Changing a nanobody at the surface of an isochorismatase family protein

The surface covered by this binder was a patchwork of strands, loops and parts of helices, with several acidic side chains and a tyrosine at the end of the chain. It belonged to an isochorismatase family protein from Fusobacterium nucleatum subsp. polymorphum, and the binder was a nanobody. Every structure and binding outcome described here was computed rather than measured.

Target sequence: MQHFSRDEKGLLFKEEDREFQNGFEPLRNEIVFQKNVNSAFIGTGLEKYLKDNSIDTLFIVGVSLPHCVSTTVRMASNLGFDITLIEDATISFEITDYFTGEKLSPEDVHRYNISALNEEFCKVINTEAFLNNY

Starting nanobody: QVQLVESGGGLVQAEGSLRLSCLVSGDTFSNARMGWYRQAPGKQREFVARIWSSGRTNYADSVRGRFTISKDNSKKTLYLQMGSLQPEDTAVYYCRLNDYGIYWGQGTQVTVSS

Numbering runs sequentially along each chain, without an antibody scheme. In the starting model, the target's Asp82 formed salt bridges with the binder's Arg33 in CDR1 and Arg96 in CDR3. CDR2 reached target residues including Gly80, Glu119 and Cys122, CDR3 lay against the target's terminal Tyr134, and the framework met the target's Ser54 and Asp56.

Trial 1 made the CDR3 change p.Gly101Lys. Versus the starting design, the variant was predicted to be about as good a binder. The glycine backbone had hydrogen-bonded to the target's Tyr134, whereas lysine found no lasting partner. The binder shifted, losing some framework contacts and gaining others, mainly through CDR2, which may have balanced out. The change was not kept.

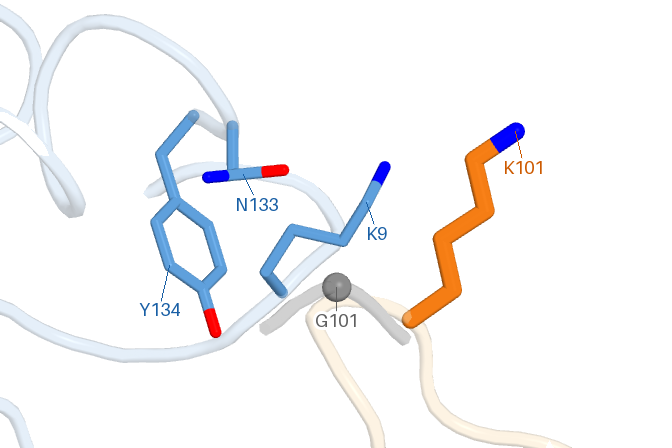
The change p.Gly101Lys with target Lys9, Asn133 and Tyr134, showing the old side chain in gray, the new one in orange and target residues in blue. The close-ups each come from a single predicted structure, whose polar contacts are dashed; a bond that most other predictions lack is treated as absent in the text.

Trial 2, p.Ile102Thr, registered a large drop in predicted affinity. This CDR3 isoleucine had rested against the target's Tyr134, and with threonine the binder could not be placed reliably. A smaller, more polar side chain may have offered the aromatic ring too little nonpolar surface.

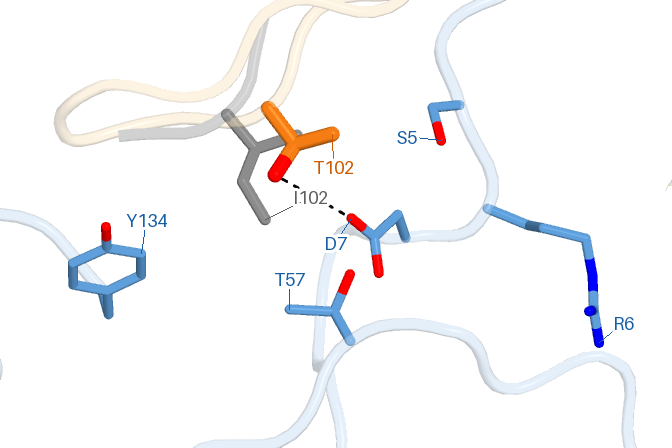
The change p.Ile102Thr with target Ser5, Arg6, Asp7, Thr57 and Tyr134.

Trial 3 was p.Gly101Phe. Put simply, it made the modelled binder stick far less tightly. No dependable arrangement emerged, so the fate of the backbone bond to the target's Tyr134 was unknown. Size alone seemed a poor explanation, since lysine had been tolerated.

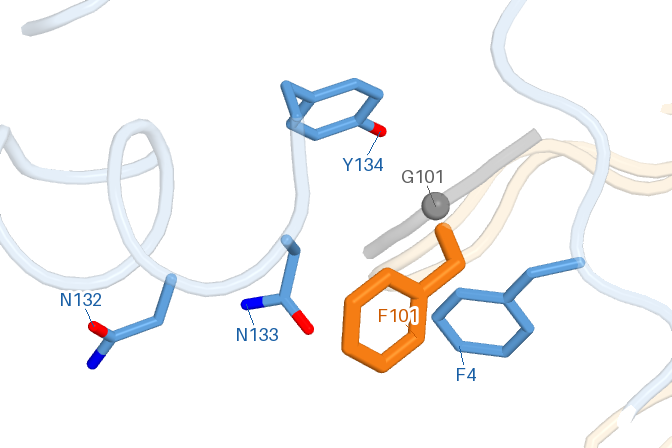
The p.Gly101Phe variant laid onto the earlier design's pose, with target Phe4, Asn132, Asn133 and Tyr134.

In trial 4, owing to p.Gly101Ser, the predicted interaction was severely undermined. Where glycine had bonded to the target's Tyr134, the serine variant gave no trustworthy structure to inspect. The contacts did not explain why little serine fared so much worse than lysine.

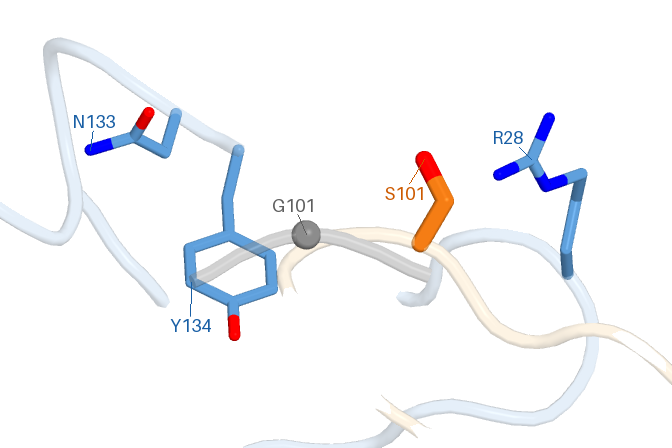
The change p.Gly101Ser with target Arg28, Asn133 and Tyr134.

Trial 5 considered p.Asn98Trp, which greatly worsened predicted binding. This CDR3 asparagine had hydrogen-bonded to the target's Asp82 and Tyr134, linking two parts of the site. The variant's position on the target was uncertain, but a bulky indole probably could not reproduce the bonds of a compact amide.

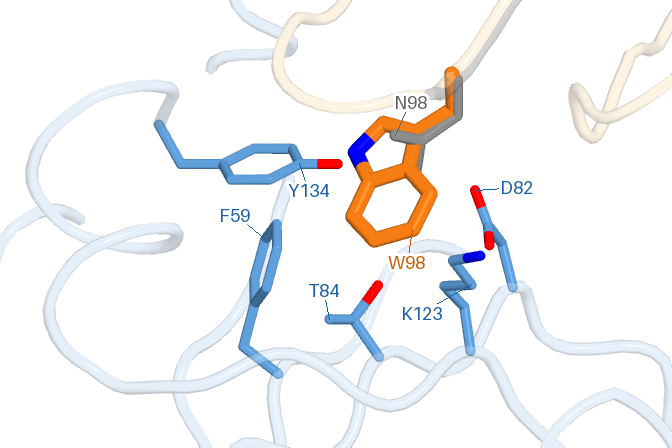
The p.Asn98Trp variant laid onto the earlier design's pose, with target Phe59, Asp82, Thr84, Lys123 and Tyr134.

The p.Asn98Ser+p.Tyr100Phe variant of trial 6 was expected to lose much of its affinity. Serine shortened the side chain that had reached the target's Asp82 and Tyr134. Phenylalanine removed the hydroxyl from a CDR3 ring that had lain across the target's Lys123, Ile125, Ala129 and Asn133. No convincing complex resulted, and neither change could be blamed alone.

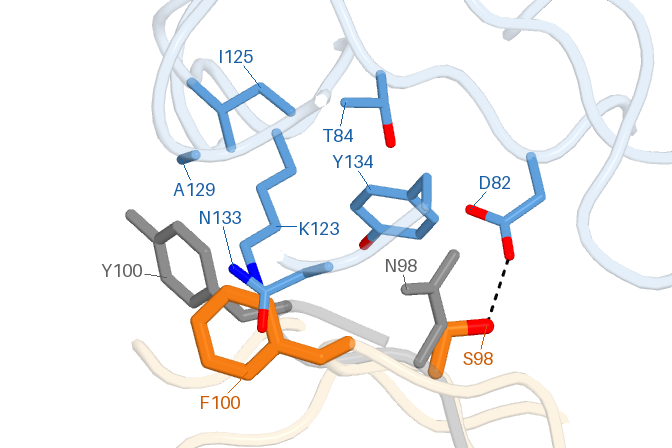
The changes p.Asn98Ser+p.Tyr100Phe with target Asp82, Thr84, Lys123, Ile125, Ala129, Asn133 and Tyr134.

Trial 7 made p.Tyr100Leu+p.Ile102Met. Versus the best design so far, this was predicted to be a far weaker binder. Both original residues had touched the target's C-terminal region, and the variant could not be positioned with confidence. Both replacements were hydrophobic, suggesting that shape mattered as well as greasiness, though their effects were not separated.

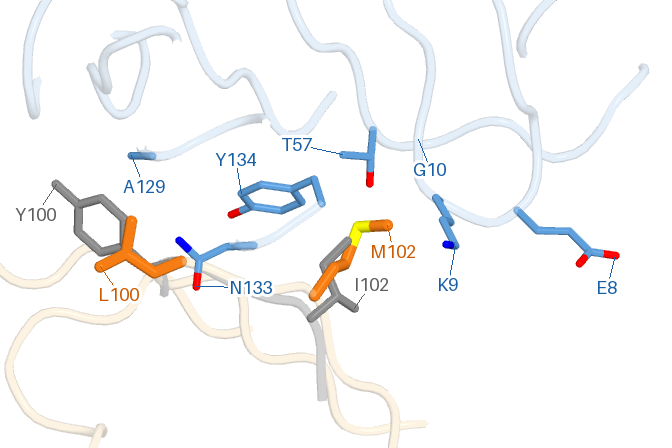
The changes p.Tyr100Leu+p.Ile102Met with target residues including Thr57, Ala129, Asn133 and Tyr134.

Trial 8, p.Arg50Tyr+p.Gly101Glu, sent computed affinity sharply down. Arg50 in CDR2 had formed a salt bridge with the target's Asp56 and bonded to its Gly80 backbone, while the binder's Gly101 had bonded to target Tyr134. Removing a positive charge and adding a negative one may have suited this acidic surface poorly, but there was no reliable model to check. The starting design still stood.

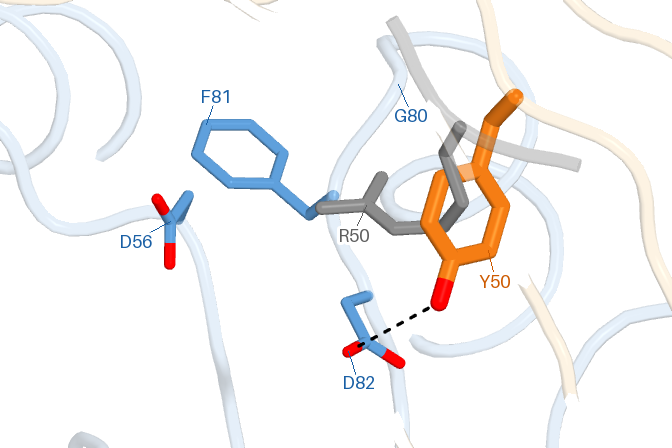
The change p.Arg50Tyr with target Asp56, Gly80, Phe81 and Asp82.

Trial 9 was p.Ser53Glu, in CDR2. In plain terms, the binder was predicted to stick more tightly. Serine had hydrogen-bonded to the target's Glu119, and glutamate put a like charge beside it, so the local chemistry did not explain the gain. The binder also shifted: its Phe47 met target Gly80, and its Arg50 and Trp52 bonded to the backbones of target Phe81 and Glu119, respectively. These contacts may have outweighed those lost from its Tyr37 and Gln44, although a similar shift in trial 1 had brought no benefit. The change was carried forward.

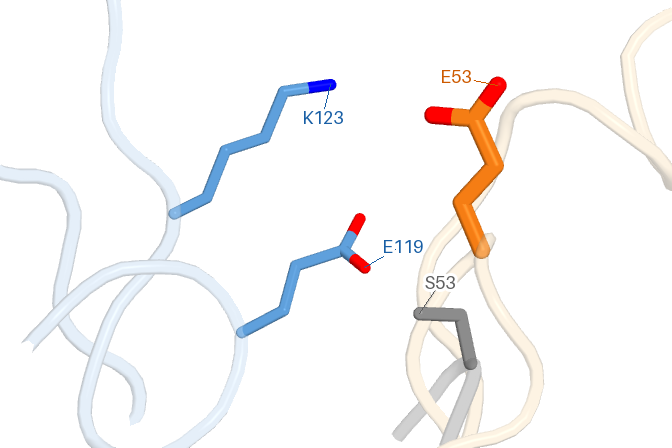
The change p.Ser53Glu with target Glu119 and Lys123.

In trial 10, as a result of p.Trp52Phe+p.Arg56Asn in CDR2, the modelled interaction was reinforced. Phenylalanine gave up tryptophan's bond to the target's Glu119 backbone and its contact with target Lys123, but lay along the target loop from Glu119 to Cys122. Arginine had only grazed that loop, whereas asparagine hydrogen-bonded to its Glu119 backbone and to Glu120. The binder's Glu53 and Ser54 also gained contacts with target Glu119. Smaller side chains may have allowed a closer fit, though neither change was tested alone. Both were kept.

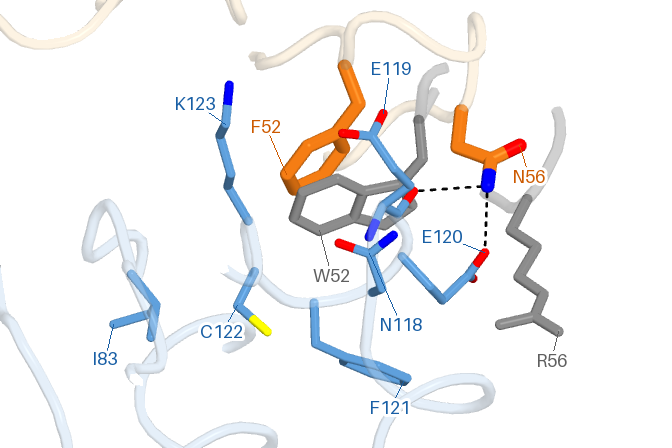
The changes p.Trp52Phe+p.Arg56Asn with target Ile83 and Asn118 through Lys123.

Trial 11 considered p.Arg33Asn+p.Ser54Gly, which made predicted binding far worse. The binder's Arg33 had paired its charge with target Asp82 and reached target Thr84 and Lys123, but asparagine made only a hydrogen bond to Asp82. In CDR2, glycine retained a backbone bond to the target's Glu119 but lost serine's side-chain bond and packing there. The binder shifted, and either change could have contributed.

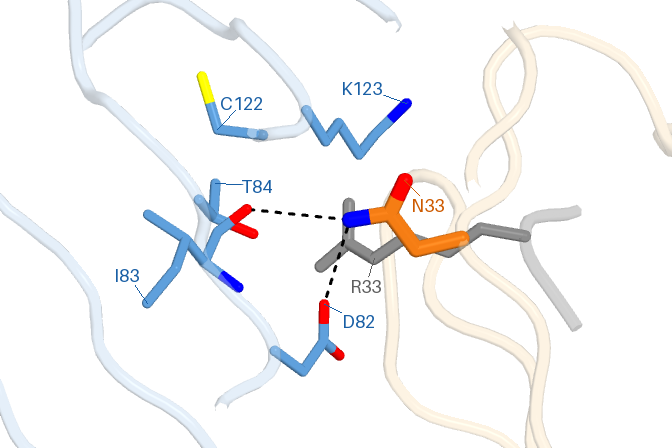
The change p.Arg33Asn with target Asp82, Ile83, Thr84, Cys122 and Lys123.

The p.Phe52His variant of trial 12 was expected to lose a great deal of affinity. Phenylalanine had covered the target's Glu119 to Cys122, whereas histidine merely brushed target Ser77, Glu119 and Glu120. The binder moved, and its Arg33 let go of target Thr84 and Lys123. Since tryptophan had also fitted along this loop, histidine's ring was probably too small or too polar.

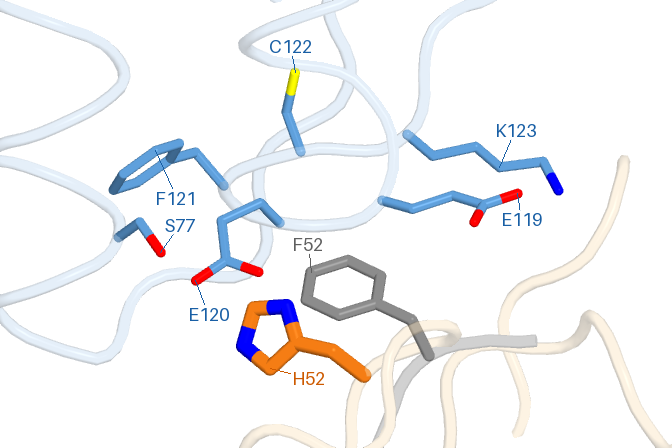
The change p.Phe52His with target Ser77 and Glu119 through Lys123.

Trial 13 made p.Met34Leu in CDR1. Versus the best design so far, the variant was predicted to be the stronger binder. Neither residue touched the target consistently, and the only contact difference was that the binder's Arg33 lost its packing against target Asp82 while keeping the salt bridge. The contacts did not explain the gain, which might have arisen within the nanobody itself. The change was carried forward.

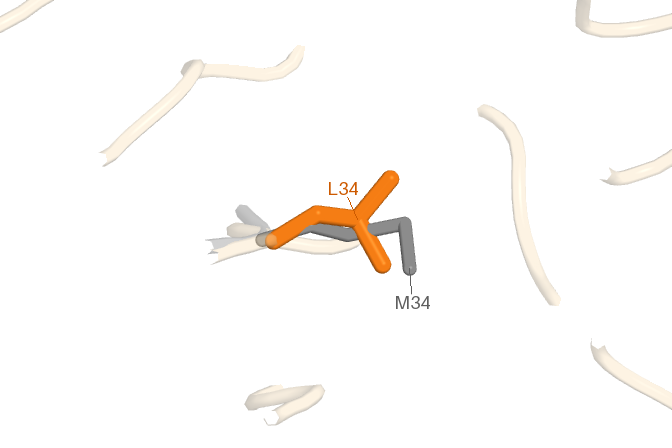
The change p.Met34Leu, with no target residue near enough to draw.

Trial 14, p.Arg33Tyr, showed a steep fall in predicted affinity. Tyrosine hydrogen-bonded to the target's Asp82 and leaned on both Asp82 and Lys123. It lacked arginine's salt bridge, however, and its bonds to target Thr84 and the Ile83 backbone. New CDR3 hydrogen bonds apparently did not compensate, and the change was dropped.

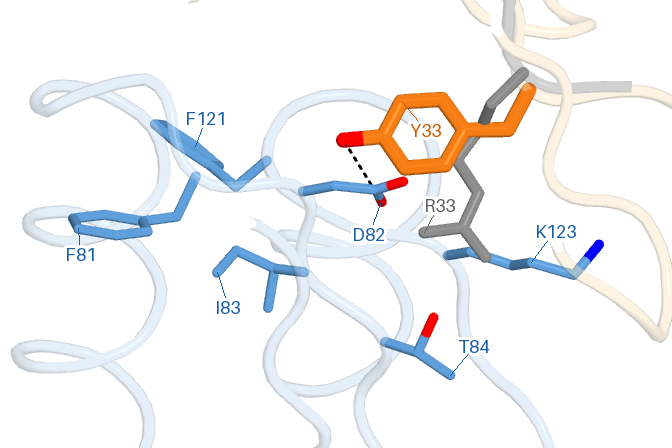
The change p.Arg33Tyr with target Phe81 through Thr84, Phe121 and Lys123.

Trial 15 was p.Arg33Gly. Put simply, the binder was predicted to hold on far less tightly. Glycine kept none of arginine's contacts, and a new salt bridge from the binder's Asp99 to target Lys123 did not rescue it. Together with the asparagine and tyrosine variants, this suggested that the position needed arginine's charge and reach.

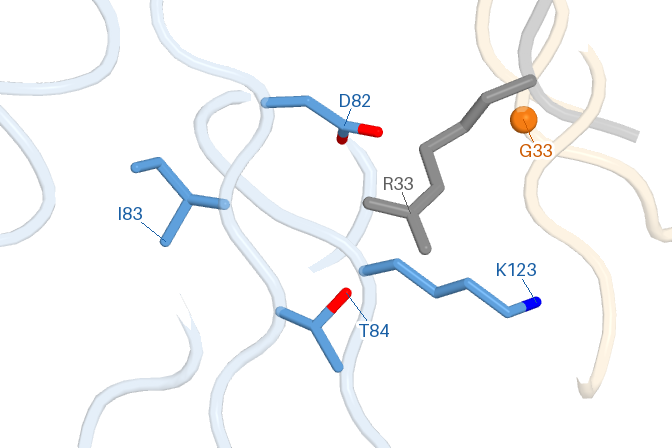
The change p.Arg33Gly with target Asp82, Ile83, Thr84 and Lys123.

The best design overall came from trial 13. It carried p.Met34Leu+p.Trp52Phe+p.Ser53Glu+p.Arg56Asn and was predicted to bind far better than the start. Its confidently modelled interface also showed the binder's Glu53 in a salt bridge with target Lys123, a possible offset to the repulsion from target Glu119.

Final nanobody: QVQLVESGGGLVQAEGSLRLSCLVSGDTFSNARLGWYRQAPGKQREFVARIFESGNTNYADSVRGRFTISKDNSKKTLYLQMGSLQPEDTAVYYCRLNDYGIYWGQGTQVTVSS

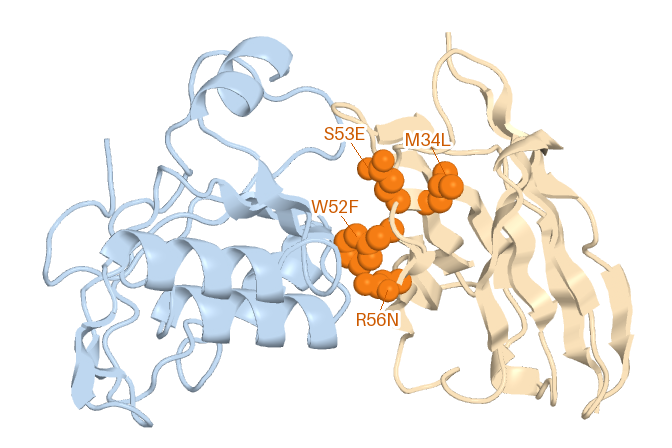
The whole final complex, with the target pale blue, the binder pale orange and the side chains that differ from the start as orange spheres.

The predictions favored a binder that met the target's Asp82 with long, positive side chains, Arg33 and Arg96, supported by the compact amide of Asn98, while its Arg50 bonded to the target backbone at Gly80 and Phe81. Along the target loop from Glu119 to Cys122, they favored a nonpolar aromatic ring at binder position 52 together with short hydrogen-bonding side chains at 54 and 56. Glutamate at 53 and leucine at 34 were preferred for less clear reasons. In CDR3, they favored keeping Tyr100 against the target's C-terminal region and Ile102, which ended beside target Thr57. They argued against neutral replacements for the binder's Arg33, histidine at 52, tryptophan at 98, threonine at 102, and phenylalanine or serine at 101, where only lysine had matched glycine.